# Nanobody changes against a Lysobacter LprI-like protein

The target is a lysozyme inhibitor LprI-like N-terminal domain-containing protein from Lysobacter.

Target sequence: MTRPSYDHCLEQTEGVTPAIQECVDTEYEYQDKRLNDAYKALLTKLPQERHDGLREQQRAWIKKRDADCDTGPEPGQGQTLEANACLVDMTAARAGELEAMLAGA

Starting nanobody, numbered sequentially along the chain: QVQLQESGGGLVQAGGSLTLSCAVSGLSLRYLTMGWFRQAPGKEREFVAAIDRSGGSTYYTDSVKGRFTISRDNAKNTVFLQMNSLKPEDTAVYYCAARPEDDPDTFYDVDGYDYWGQGTQVTVSS

A model of the two together, with the target as the first chain:
Amino acid sequence: MTRPSYDHCLEQTEGVTPAIQECVDTEYEYQDKRLNDAYKALLTKLPQERHDGLREQQRAWIKKRDADCDTGPEPGQGQTLEANACLVDMTAARAGELEAMLAGA
Amino acid sequence: QVQLQESGGGLVQAGGSLTLSCAVSGLSLRYLTMGWFRQAPGKEREFVAAIDRSGGSTYYTDSVKGRFTISRDNAKNTVFLQMNSLKPEDTAVYYCAARPEDDPDTFYDVDGYDYWGQGTQVTVSS
């Protein structure tokens, strides 16, 4: 789940592309850290036999994110912005999934 | 799409130096663990060096320790491998590799990286 501050940031941009990109970049930084922290915590907490399965799931998720957020060749500014927002949303969702796994461990 | 492009390879005499560069596009370097691997003729691709996402930790295979330095420039979205005191046994194709995961137990593992460059040839003559 993305943060309420992300929604608030987007509301204040009035559709100005550089301002939207700033909101997206800030939220991506937060969600990326959130995901990576959960992933590392899982590798610490789970028994060794489960580590390869987690790594395979993460690499499969990366392929899915890249495919779902793909702009194709030579994207325009708007397509790049949409791709970056897609990365935020997918990263936030995955972070939540990993945090749920961590809580159940 | 994350893409990696190596440059800076070439022919050098033993004892010489080269700097390899890896230009990254499609994602900021600060979200990626970066590695360098190499493959000599008839051998498997092997780990050379890695740098974590923050740039605070670097890792080297024993045979290059003290001679090679991995570094990053986030403003240029570029990773470097400074290679000094080169030996003929350093002759190989050098590959840049990247992954989003910060997993210190597998930075040496070829199978742990998601994005790869096409490679750049380094040849060290006697």

All structures and outcomes here are computed predictions, and none has been confirmed by experiment.

## 1. D102I

Relative to the starting nanobody, our reference, the D102I variant's predicted affinity drops sharply. In CDR3, D102 lies against target K40 and forms a salt bridge with it, while its backbone hydrogen-bonds to target N36. Isoleucine cannot pair with the lysine, which may be why this design has no dependable pose.

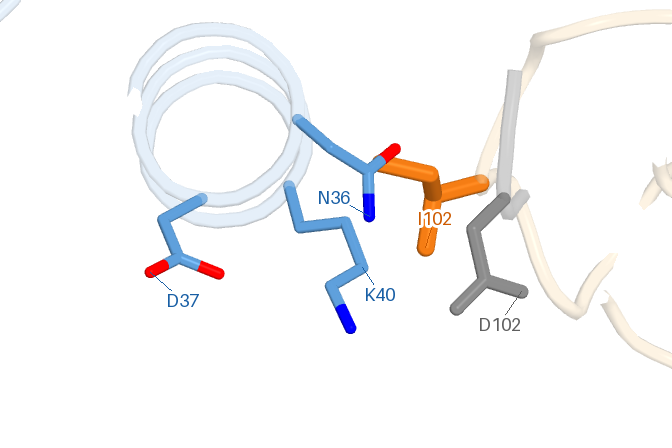
D102I laid onto the reference pose, with the old side chain in gray, the new one in orange and target N36, D37 and K40 in blue. In every panel, a dashed line is a polar contact in that particular model; a bond that most other predictions lack is treated as absent in the text.

## 2. D102M

The predicted effect of D102M on binding is strongly unfavorable. Methionine is flexible and unbranched, yet its docking is just as uncertain as isoleucine's. That suggests the trouble lies less in shape than in replacing a carboxylate beside target K40 with a hydrophobic group.

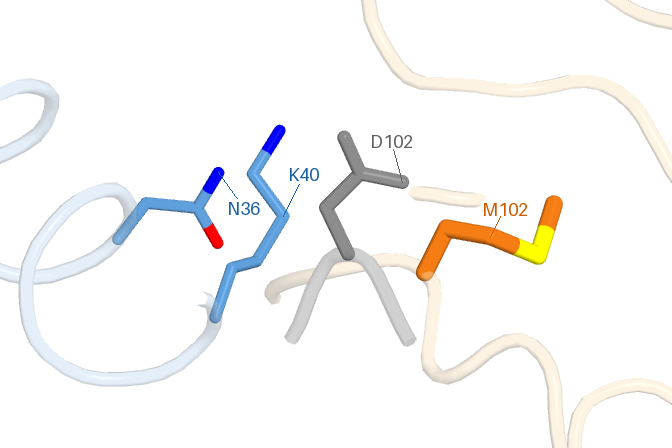
D102M laid onto the reference pose, near target N36 and K40.

## 3. T106D

With T106D included, the binder is expected to underperform the reference. T106, in CDR3, rests against target R55, so an aspartate might seem a natural partner, but the design cannot be placed reliably. Binder D103 already pairs with that arginine and D105 is close by, so another acid may overload the loop with negative charge.

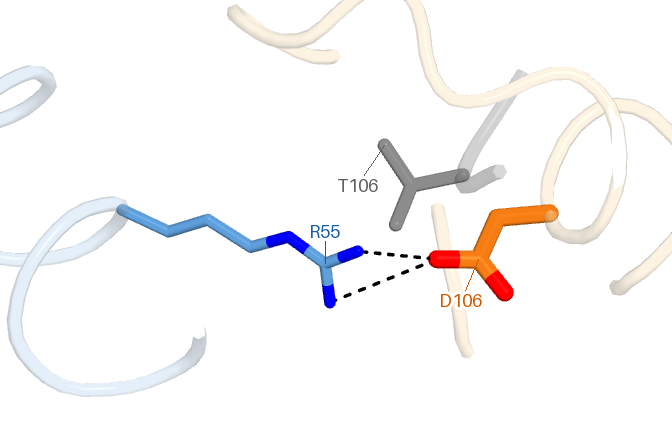
T106D beside target R55.

## 4. R53N

If we make R53N, modelled affinity falls. From CDR2, R53 forms a salt bridge with target D32 and both touches and hydrogen-bonds to target N36. Asparagine can still donate hydrogen bonds, but it is short and neutral. The pose becomes uncertain, plausibly because both reach and charge matter here.

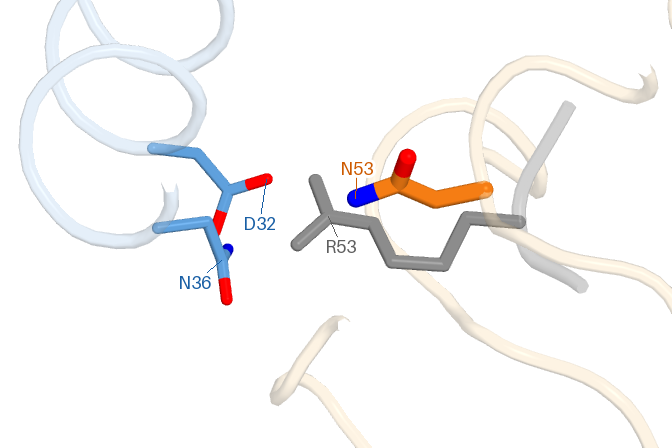
R53N with target D32 and N36.

## 5. T33A

The T33A variant's predicted affinity rises substantially, and it becomes the reference. Neither threonine nor alanine at this CDR1 position makes lasting contact with the target. The new contacts appear in CDR3: E101 gains a salt bridge with target R59, although binder R99 also comes close to that like charge. A smaller residue may let the loops settle differently, but the contacts alone do not account for so large a gain.

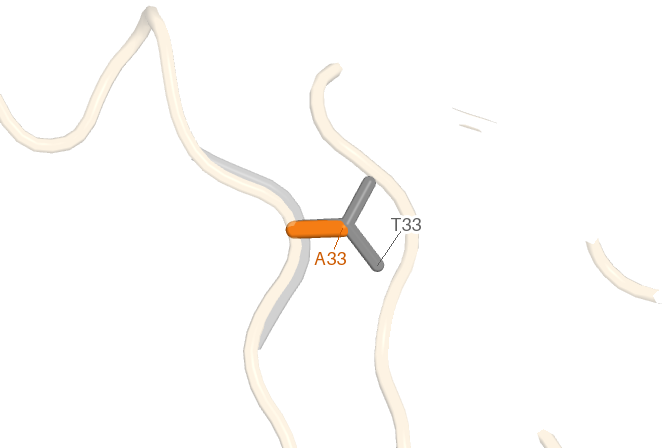
T33A, with no target residue near enough to be drawn.

## 6. D103N

For D103N, the computed effect on binding is severely unfavorable. D103, in CDR3, sits against target L43 and makes a salt bridge with target R55. Asparagine keeps nearly the same shape while removing the charge, and no trustworthy pose remains. So conservative a swap points to the charge pair with R55 as an anchor.

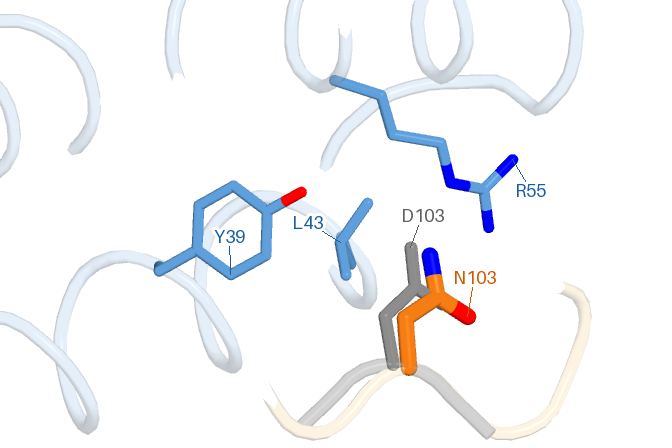
D103N laid onto the reference pose, among target Y39, L43 and R55.

## 7. R53Y

A binder carrying R53Y is predicted to fall far behind the reference. The arginine pairs with target D32 and leans on target N36, whereas the tyrosine design has no well-defined docking. Tyrosine offers more bulk than asparagine did, but neither is positive, which supports the idea that D32 needs a basic partner.

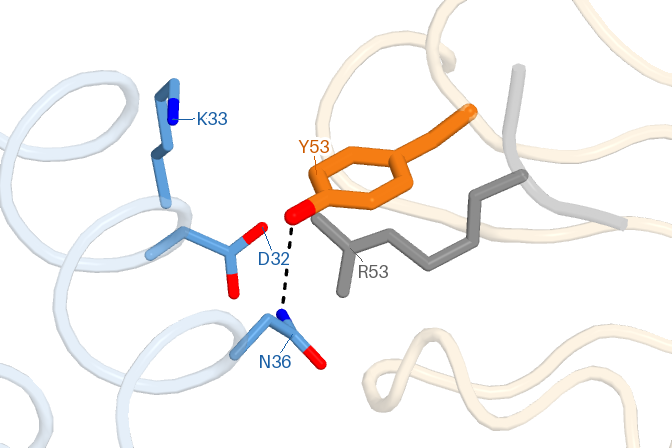
R53Y near target D32, K33 and N36.

## 8. D105R

With D105R, expected affinity decreases steeply. D105, in CDR3, only grazes target R55, yet the variant cannot be positioned with any assurance. The change puts a long, positive side chain near the arginine that binder D103 holds, so repulsion or crowding could disturb that pairing.

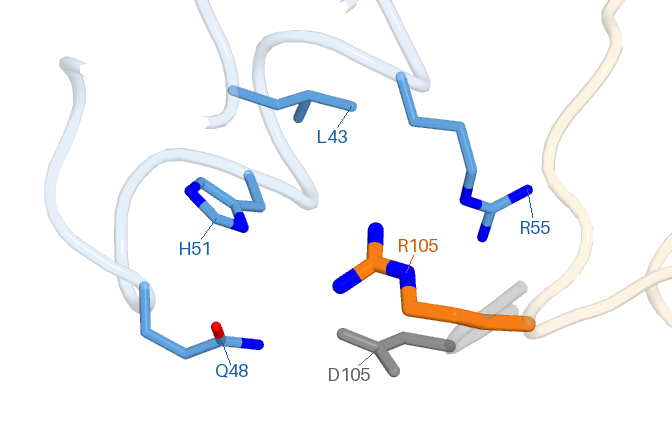
D105R with target L43, Q48, H51 and R55.

## 9. D102K

The D102K variant's modelled affinity decreases. The salt bridge and packing with target K40 disappear, and the nanobody shifts, leaving K102 only brushing target N36 and I62. In CDR1, L27 moves from target Y28 to D66 and L87, and Y31 loses target E29 and D32. Binder Q1 gains a backbone hydrogen bond to target D70.

All three replacements at 102 remove the acid and all fare worse, so its pairing with K40 probably helps set the pose. The smaller penalty here comes on a different reference and does not show that lysine suits the site better.

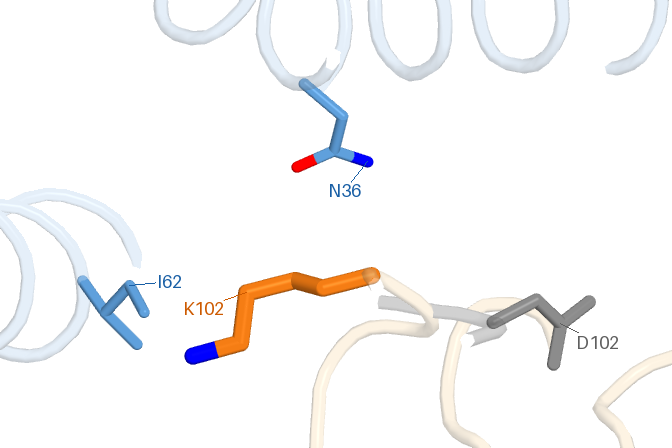
D102K near target N36 and I62, with the old binder laid onto the new pose.

## 10. L27D

L27D comes out as unfavorable for predicted binding. The leucine in CDR1 lies against the ring of target Y28, while aspartate keeps no consistent contact. Binder D102 regains its backbone hydrogen bond to target N36, but that apparently does not repay the lost hydrophobic packing.

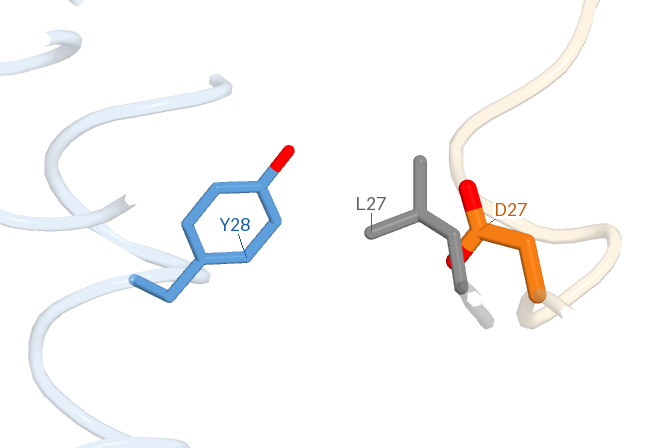
L27D beside target Y28.

## 11. L27E

As long as it carries L27E, the binder is expected to trail the reference by a wide margin. Glutamate has more reach than aspartate, but in place of leucine's contact with target Y28 we get an unreliable pose. Both acids seem poorly suited to this aromatic neighbor, though the contacts do not say why the longer one costs more.

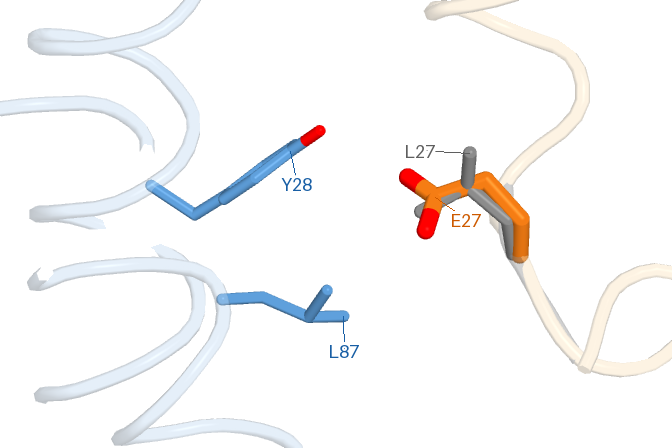
L27E laid onto the reference pose, near target Y28 and L87.

## 12. D114N

Given D114N, predicted affinity increases, and this design becomes the reference, keeping T33A. D114, in CDR3, touches target I62 and forms a salt bridge with target R59. Asparagine keeps the I62 contact and gives up the bridge. Binder E101 also loses its bridge to R59, but the like-charge approach of binder R99 to R59 ends, and Q1 gains a hydrogen bond to target D70.

Relief of that repulsion, or a neutral amide sitting more comfortably against isoleucine, could explain the gain. Either way, the R59 salt bridges look dispensable.

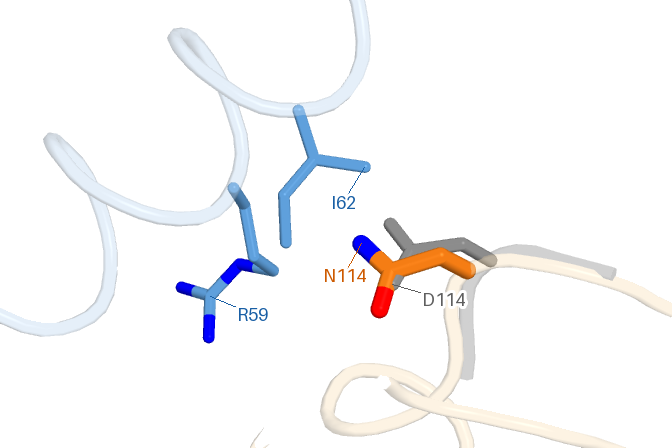
D114N with target R59 and I62.

## 13. Y115D

The Y115D variant's computed affinity falls a long way. At the end of CDR3, Y115 lies against target D66 and hydrogen-bonds to it. Aspartate turns this into a meeting of two negative charges, the likely source of the damage. The losses spread, too: binder Q1 drops its hydrogen bond to target D70, and E101 loses its hydrogen bond and packing with target Q58.

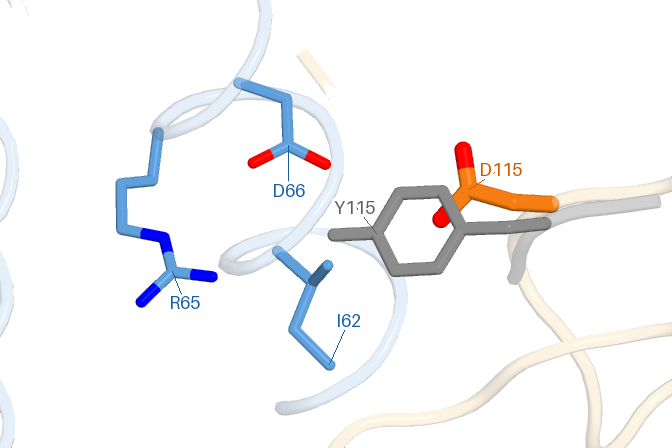
Y115D with target I62, R65 and D66.

## 14. D105W

The modelled effect of D105W on binding is unfavorable. Like the aspartate, tryptophan only skims target R55, so its large ring buys no real packing. Over in CDR1, R30 loses its salt bridge with target E29. Both replacements at 105 add bulk and remove an acid near R55, and either could matter, since the direct contacts explain little.

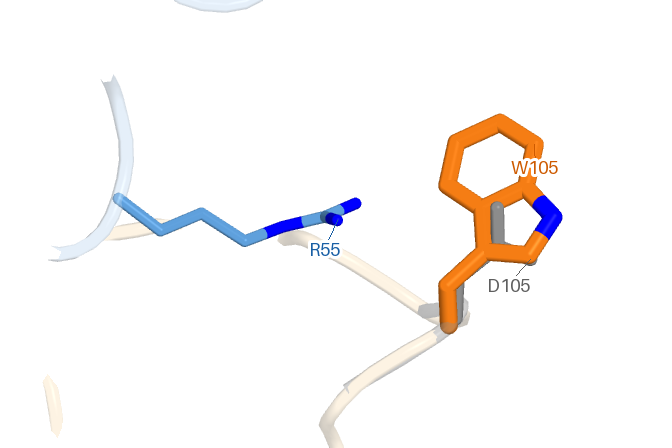
D105W beside target R55.

## 15. R30K

With R30K included, the binder is predicted to track the reference closely. Lysine preserves the salt bridge that this CDR1 arginine makes with target E29, so either basic side chain appears to serve. With nothing clearly gained, the reference keeps R30.

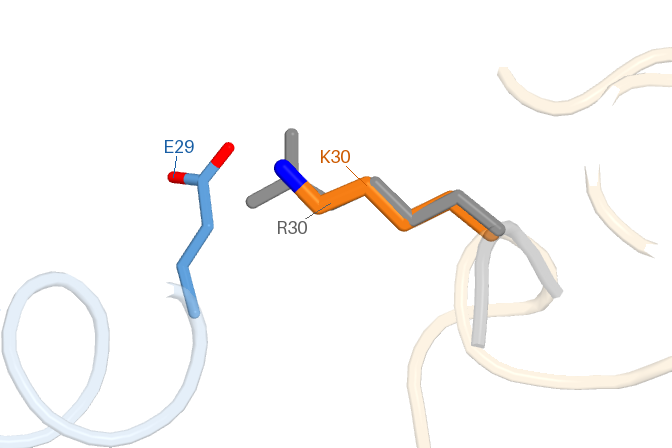
R30K with target E29.

## 16. E101M

If we introduce E101M, expected affinity rises, and the change joins T33A and D114N in the reference. E101, in CDR3, contacts target Y39 and Q58 and hydrogen-bonds to Q58. Methionine gives up that bond but keeps both contacts and adds target L35 and N36. Around it, binder R53 settles against N36, and the backbones of P100 and D102 hydrogen-bond to the same residue.

A flexible hydrophobic chain plausibly suits the surface formed by L35 and Y39 better than a carboxylate does. Methionine was costly just one position along, at 102, where the neighbor is a lysine.

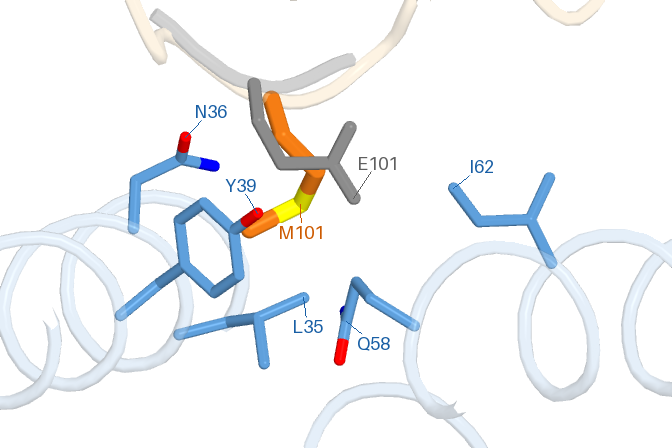
E101M among target L35, N36, Y39, Q58 and I62.

## 17. Y115K

The Y115K variant's predicted affinity stays about the same, so the reference keeps Y115. Lysine makes only glancing contact with target D66, where tyrosine packed and hydrogen-bonded. Binder N114 picks up a hydrogen bond to D66, perhaps compensating, while D102 loses its backbone bond to target N36. Read alongside Y115D, this suggests that avoiding a negative charge matters more than keeping the ring.

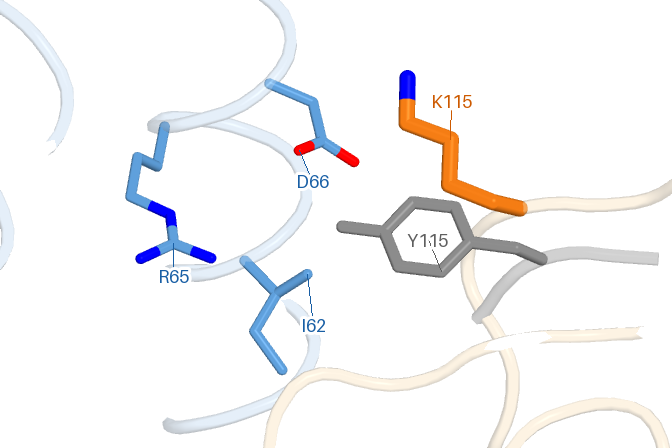
Y115K with target I62, R65 and D66.

## The final design and what the target wants

The best design is T33A/E101M/D114N, with a confidently modelled interface and predicted binding far better than the starting nanobody's.

Final sequence: QVQLQESGGGLVQAGGSLTLSCAVSGLSLRYLAMGWFRQAPGKEREFVAAIDRSGGSTYYTDSVKGRFTISRDNAKNTVFLQMNSLKPEDTAVYYCAARPMDDPDTFYDVDGYNYWGQGTQVTVSS

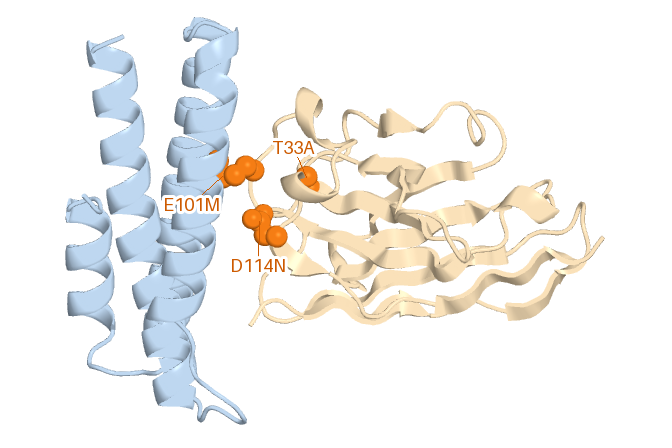
The whole final complex, with the target in pale blue, the binder in pale orange and the side chains that differ from the start as orange spheres.

The predictions favor a binder that meets this largely helical surface with a few well-placed charges. Binder position 53 wants arginine opposite target D32, and position 103 wants aspartate opposite target R55, where in the final design it also contacts L43 and hydrogen-bonds to Y39. Aspartate is favored at 102 as well, although its salt bridge with target K40 is absent from the final model and its backbone bond to N36 is what remains. At 30, arginine and lysine do about equally well facing target E29.

Between these charges, the models favor uncharged packing: methionine at 101 against target L35 and Y39, leucine at 27 against Y28, and asparagine at 114 against I62. Binder Y31, P100 and Q1 also contribute contacts, but were never varied. Position 115 accepts tyrosine or lysine beside target D66, and alanine is preferred to threonine at 33, apparently for an indirect reason.

The changes to avoid, by these predictions, are acids at 27, 106 or 115, bulky replacements for D105, and loss of the charge at 53, 102 or 103. A possible salt bridge is not reason enough to choose a residue: adding an acid beside target R55 lowers predicted affinity, while removing one beside R59 raises it.